Interviewer: The target is an ApaG domain-containing protein from Flavobacteriales.

Target sequence: MTNKITDLDNLKGIRISVKSLYLNKTFFGKKIKYRFKNIITIYNVGKNTVQIISKHKKVFDLKGVKYISGLIKNKPILKPGSKLRLELNYSMRSKIASIIGYFSIICLNTSTKCKAYIPTIKLSPPETLN

Starting binder: MSLIERRARRLVRRFQRRMLRIRRSPERMERVLERVILYALRRASYFRGRSERNANYYLDAIDRAVRFYRRVLAAN

Every structure and binding effect discussed here is inferred by computation, not measured.

The first round changes the binder by p.Asp63His. What happens?

Designer: Asp63, on helix 3, only grazes the target's Thr120 and Lys122. With histidine, predicted affinity is much lower. It keeps just the faint Thr120 contact, and binder Glu34 loses a hydrogen bond to target Tyr67. Removing a negative charge near Lys122 may matter, but such light contacts hardly explain the drop.

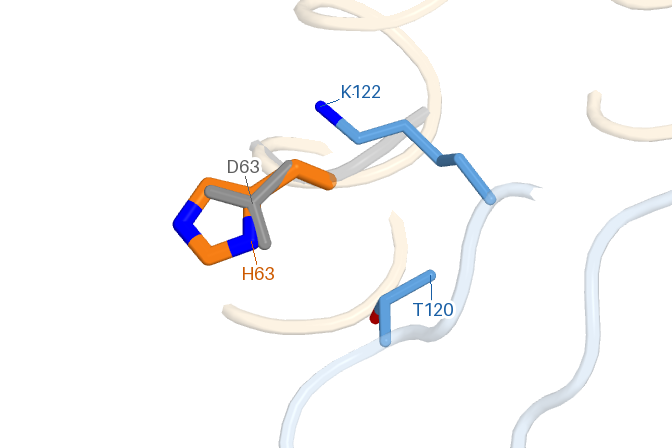
The change p.Asp63His, old side chain gray and new orange, with target Thr120 and Lys122 in blue. In every panel, a dashed line is a polar contact in that particular model; the description keeps to bonds found in a majority of the models.

Interviewer: What about p.Ile37Trp, on helix 2?

Designer: Ile37 rests against the target's Phe60 and Ile100. The variant is far less likely to bind, by the model. No reliable bound arrangement emerges; the large indole probably does not fit there.

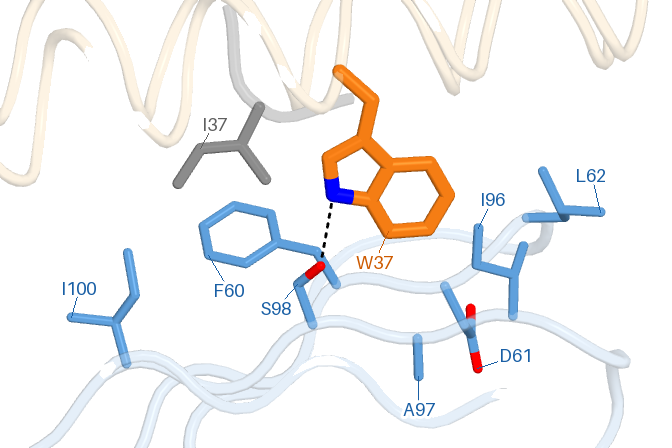
The change p.Ile37Trp near target Phe60, Ser98 and Ile100.

Interviewer: And next door, p.Leu38Thr?

Designer: Leu38 lies against target Phe60 and Gly64. The change is predicted to weaken binding. Threonine only brushes target Phe60 and Val65, and is likely too short and polar to cover this patch.

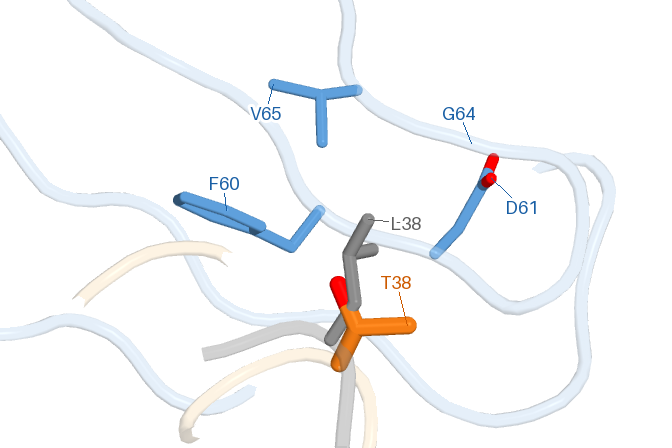
The change p.Leu38Thr with target Phe60, Gly64 and Val65.

Interviewer: How does p.Ser45Leu fare?

Designer: Ser45, on helix 2, contacts target Leu62. Predicted affinity stays about level. Leucine also reaches target Ile96, but binder Glu34 and Leu41 let go of target Tyr67 and Asp61 respectively, so gains and losses may cancel. The starting design remains the current lead.

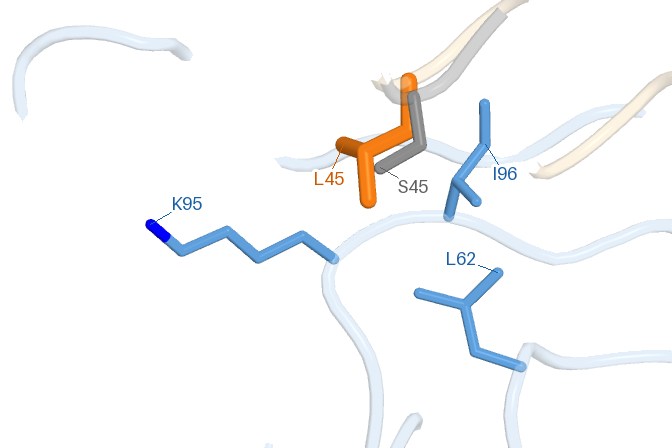
The change p.Ser45Leu beside target Leu62 and Ile96.

Interviewer: What does p.Ala74Glu do?

Designer: Ala74, near the end of helix 3, has no lasting contact with the target. Glutamate is predicted to strengthen binding. It leans against target Tyr117 and hydrogen-bonds to it, apparently spanning a gap that alanine cannot. This becomes the current lead.

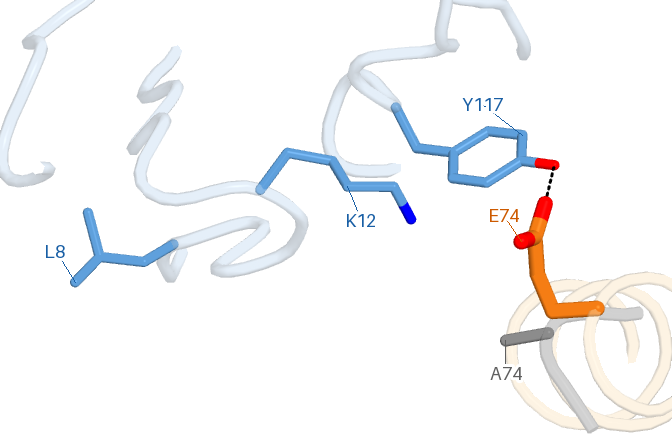
The change p.Ala74Glu with target Lys12 and Tyr117.

Interviewer: With Glu74 in place, what about p.Leu59Trp?

Designer: Leu59, on helix 3, touches target Lys122. Predicted affinity is higher with tryptophan, which keeps that contact and adds target Ile96. Binder Ser45 now meets Ile96 too, although binder Arg48 comes close to the similarly charged target Lys95. The broad ring probably buries more nonpolar surface. The current lead now carries both Trp59 and Glu74.

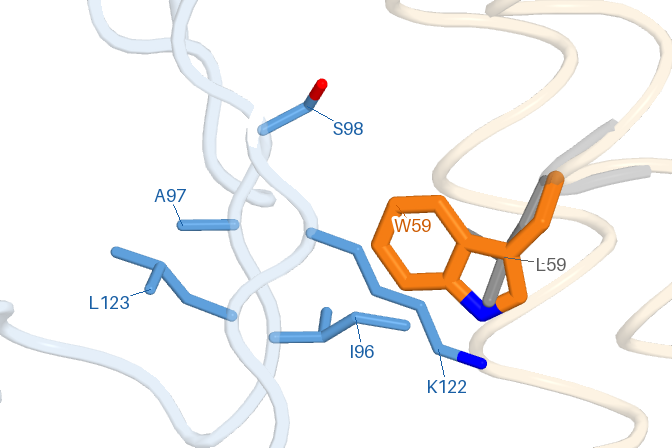
The change p.Leu59Trp beside target Ile96 and Lys122.

Interviewer: What comes of p.Ile37Thr?

Designer: Ile37 still meets target Phe60 and Ile100. The change is predicted to be harmless, though it is not kept. Threonine holds Phe60 and loses Ile100, while binder Glu34 regains its hydrogen bond to target Tyr67. Being branched like isoleucine, threonine may preserve enough of the fit.

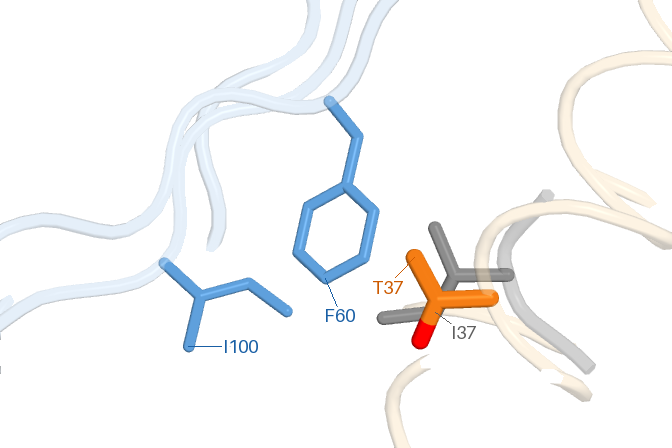
The change p.Ile37Thr with target Phe60 and Ile100.

Interviewer: And p.Arg70Gln, on helix 3?

Designer: Arg70 hydrogen-bonds to the target backbone at Gly101 and Ile118, and lies along target Tyr117. The variant is about as likely to bind, by the model, and the current lead stands. Glutamine retains only the Tyr117 contact, so the hydrogen bonds may add little overall, perhaps because they merely replace bonds to water.

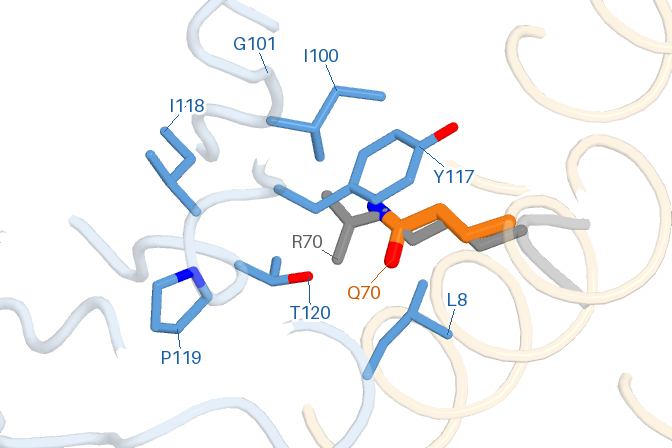
The change p.Arg70Gln near target Gly101, Tyr117 and Ile118.

Interviewer: How about p.Leu41Ile?

Designer: Leu41, on helix 2, nestles among target Phe60, Asp61, Ile96 and Ala97. Predicted affinity hardly moves, so leucine stays. Isoleucine gives up Phe60 and Ile96 but reaches target Ser98, and binder Trp59 picks up Ala97. A nonpolar side chain of equal size seems to fill the space adequately.

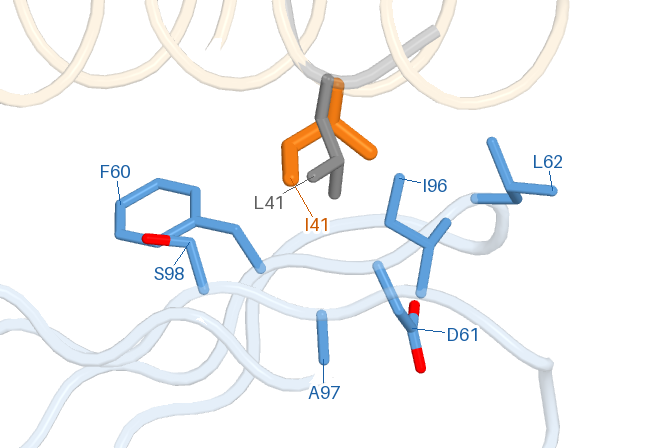
The change p.Leu41Ile among target Phe60, Asp61, Ile96, Ala97 and Ser98.

Interviewer: What happens with p.Arg70Leu?

Designer: This again replaces the arginine that touches target Tyr117 and bonds to the nearby backbone. The predicted effect is neutral, and the change is not adopted. Leucine contacts Tyr117, while binder Glu74 loses its hold on that ring. Leucine's nonpolar contact may make up for the loss.

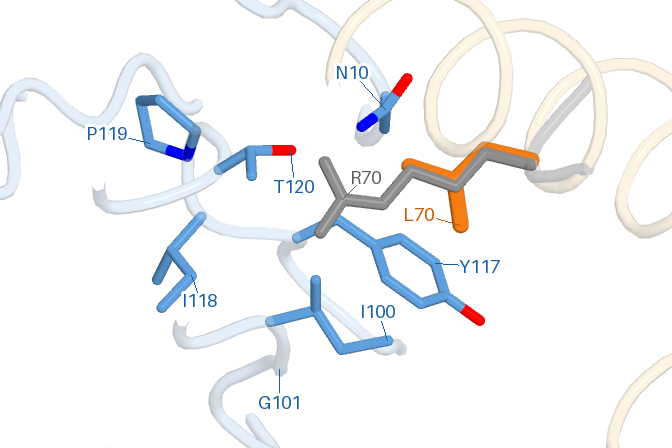
The change p.Arg70Leu with target Gly101, Tyr117 and Ile118.

Interviewer: And p.Leu41Phe?

Designer: Leu41 occupies the space by target Phe60, Asp61, Ile96 and Ala97. Phenylalanine is predicted to be very harmful. The binder can no longer be placed with confidence, which suggests the rigid ring is too bulky for the site.

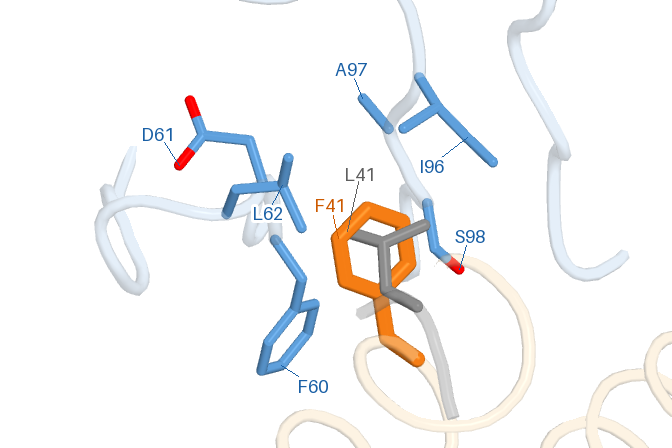
The change p.Leu41Phe among target Phe60, Asp61, Ile96 and Ala97.

Interviewer: What does the round with p.Ile37Lys show?

Designer: Ile37 covers target Phe60 and Ile100. Lysine is predicted to weaken binding sharply. It keeps Phe60 and hydrogen-bonds to target Ser98, but binder Leu38 leaves target Phe60 and Gly64, and binder Glu74 loses the salt bridge to target Lys12 that it makes in the current lead. One hydrogen bond probably cannot repay placing a charge in this nonpolar patch.

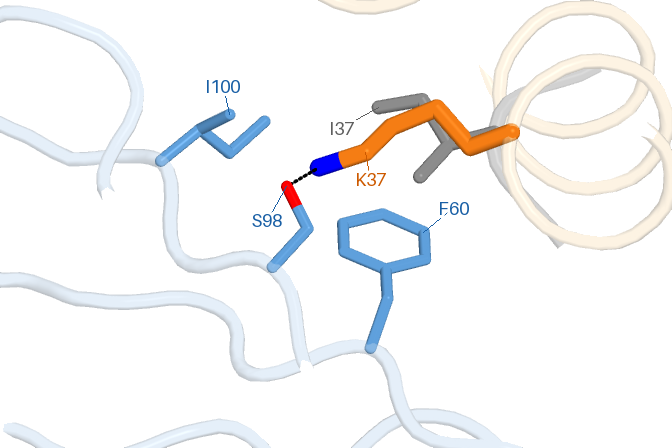
The change p.Ile37Lys beside target Phe60, Ser98 and Ile100.

Interviewer: What about p.Leu33Val?

Designer: Leu33, on helix 2, just skims target Ile100. Predicted affinity is essentially unchanged, as is the current lead. Valine makes no persistent contact, so this position seems peripheral.

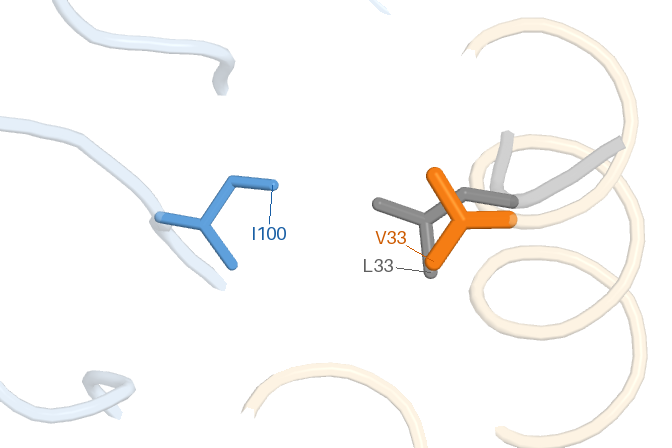
The change p.Leu33Val near target Ile100.

Interviewer: And p.Arg48Gln, in the binder's loop?

Designer: Arg48 lies against the positively charged target Lys95, hydrogen-bonds to target Ser124 and the Pro125 backbone, and forms a salt bridge with target Glu127. The change is predicted to be harmless, but is not carried forward. Glutamine touches target Ile96 and hydrogen-bonds to Glu127. Relief from charge repulsion may balance the lost bonds.

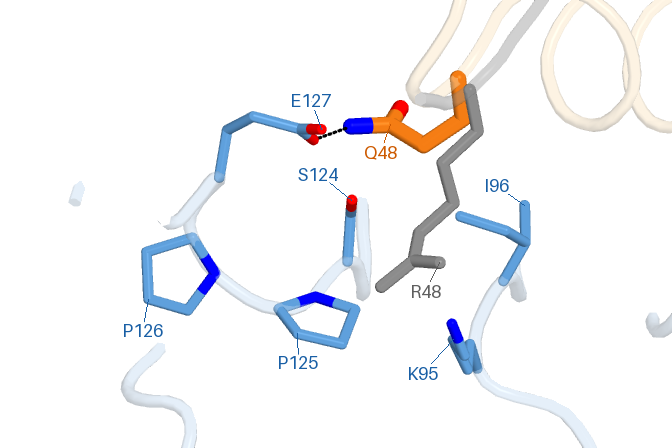
The change p.Arg48Gln with target Lys95, Ile96, Ser124, Pro125 and Glu127.

Interviewer: How does p.Glu30Leu turn out?

Designer: Glu30, on helix 2, forms a salt bridge with target Lys58. By the model, binding is about equally likely, so glutamate stays. Leucine settles against Lys58, and contact with the lysine's hydrocarbon stem may substitute for the charge pair.

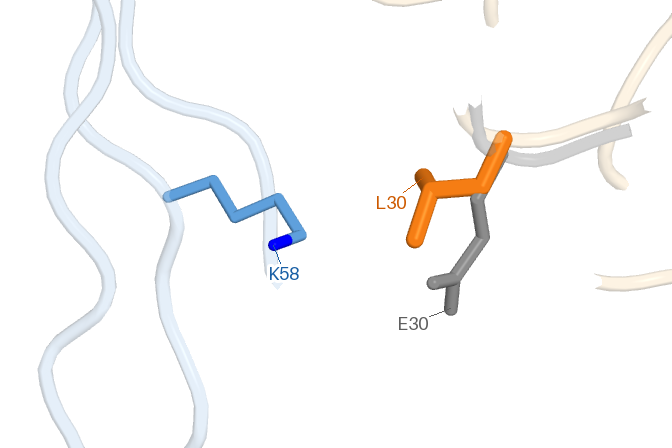
The change p.Glu30Leu beside target Lys58.

Interviewer: What about p.Arg70His?

Designer: Arg70 has its bonds to target Gly101 and Ile118 and its contact with Tyr117. Predicted affinity is similar, and the current lead holds. Histidine keeps only Tyr117, as glutamine and leucine do, again suggesting that the backbone bonds are dispensable.

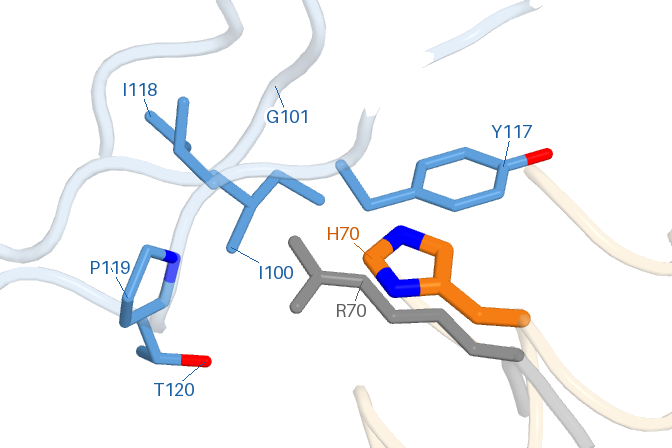
The change p.Arg70His near target Gly101, Tyr117 and Ile118.

Interviewer: And p.Leu41Gly?

Designer: Leu41 links target Phe60 and Asp61 with Ile96 and Ala97. With glycine, predicted affinity is far lower. No dependable complex is predicted. Removing the side chain likely leaves a hollow, and glycine's flexibility may also loosen the helix.

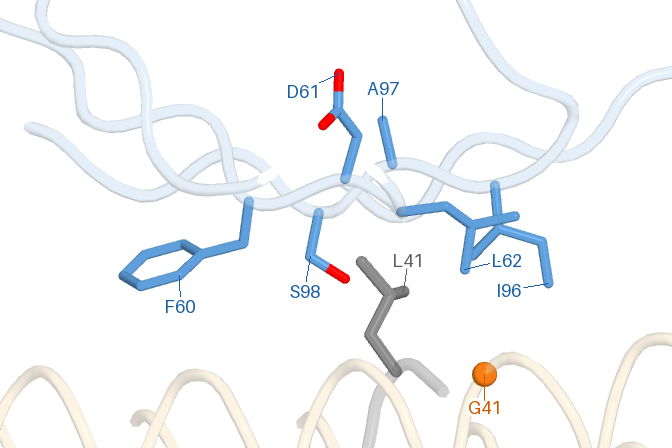
The change p.Leu41Gly among target Phe60, Asp61, Ile96 and Ala97.

Interviewer: What does p.Glu30Ile do?

Designer: It replaces the glutamate paired with target Lys58, and is predicted to weaken binding greatly. Isoleucine scarcely reaches Lys58, while binder Tyr69 takes up contacts with that lysine and target Ile100. Binder Arg70 loses its bond to target Gly101, and binder Glu74 its bonds to target Lys12 and Tyr117. Since leucine is tolerated, lost charge alone cannot explain this. Isoleucine branches closer to the backbone, which may shift how the helices sit.

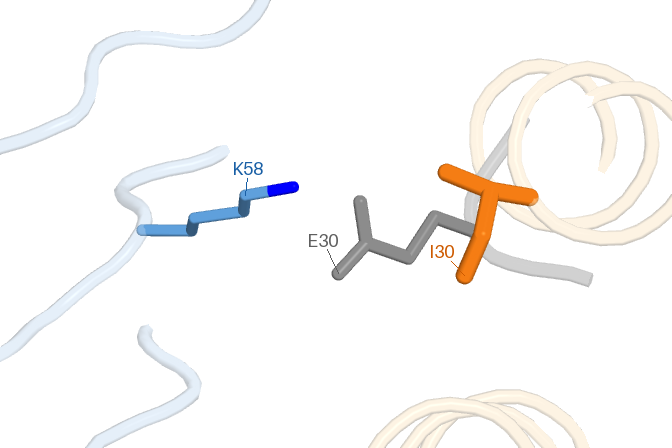
The change p.Glu30Ile with target Lys58.

Interviewer: And p.Arg42Ala?

Designer: Arg42, on helix 2, makes only glancing contact with target Leu62. The change is predicted to be neutral and is not kept. Alanine touches Leu62 just as lightly, and binder Trp59 adds target Ala97. The long side chain appears unnecessary here.

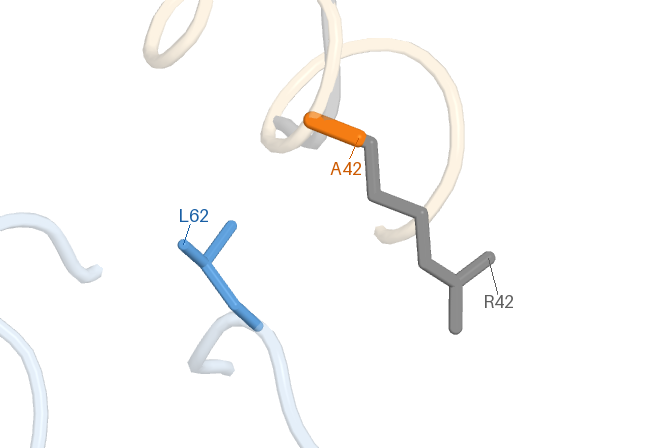
The change p.Arg42Ala near target Leu62.

Interviewer: Which design comes out best overall?

Designer: The one carrying p.Leu59Trp and p.Ala74Glu. Its predicted affinity is much higher than the starting design's, and its interface is modelled with confidence.

Final binder: MSLIERRARRLVRRFQRRMLRIRRSPERMERVLERVILYALRRASYFRGRSERNANYYWDAIDRAVRFYRRVLEAN

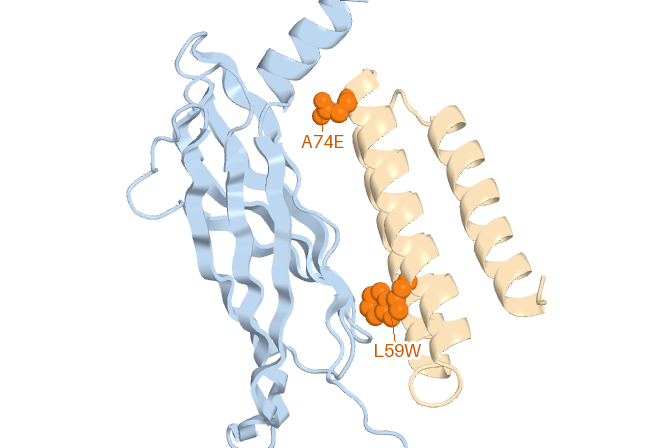
The final complex, with the target pale blue, the binder pale orange, and binder Trp59 and Glu74 as orange spheres.

Interviewer: So what does this target want from a binder?

Designer: The predictions favor a closely fitted nonpolar face on helix 2, with binder positions 37, 38 and 41 gathered around target Phe60. Position 37 suits compact, branched isoleucine or threonine, position 38 prefers leucine to threonine, and position 41 takes leucine or isoleucine.

On helix 3, they favor tryptophan at 59, against target Ile96 and Lys122, and glutamate at 74, reaching target Tyr117 and Lys12. Facing target Lys58, binder position 30 accepts glutamate or leucine. Positions 33, 42, 45, 48 and 70 tolerate the changes tried, though every variant at 70 keeps contact with Tyr117.

The predictions argue against great bulk or positive charge at 37, an aromatic ring or a missing side chain at 41, isoleucine at 30, and trading the aspartate at 63 for histidine.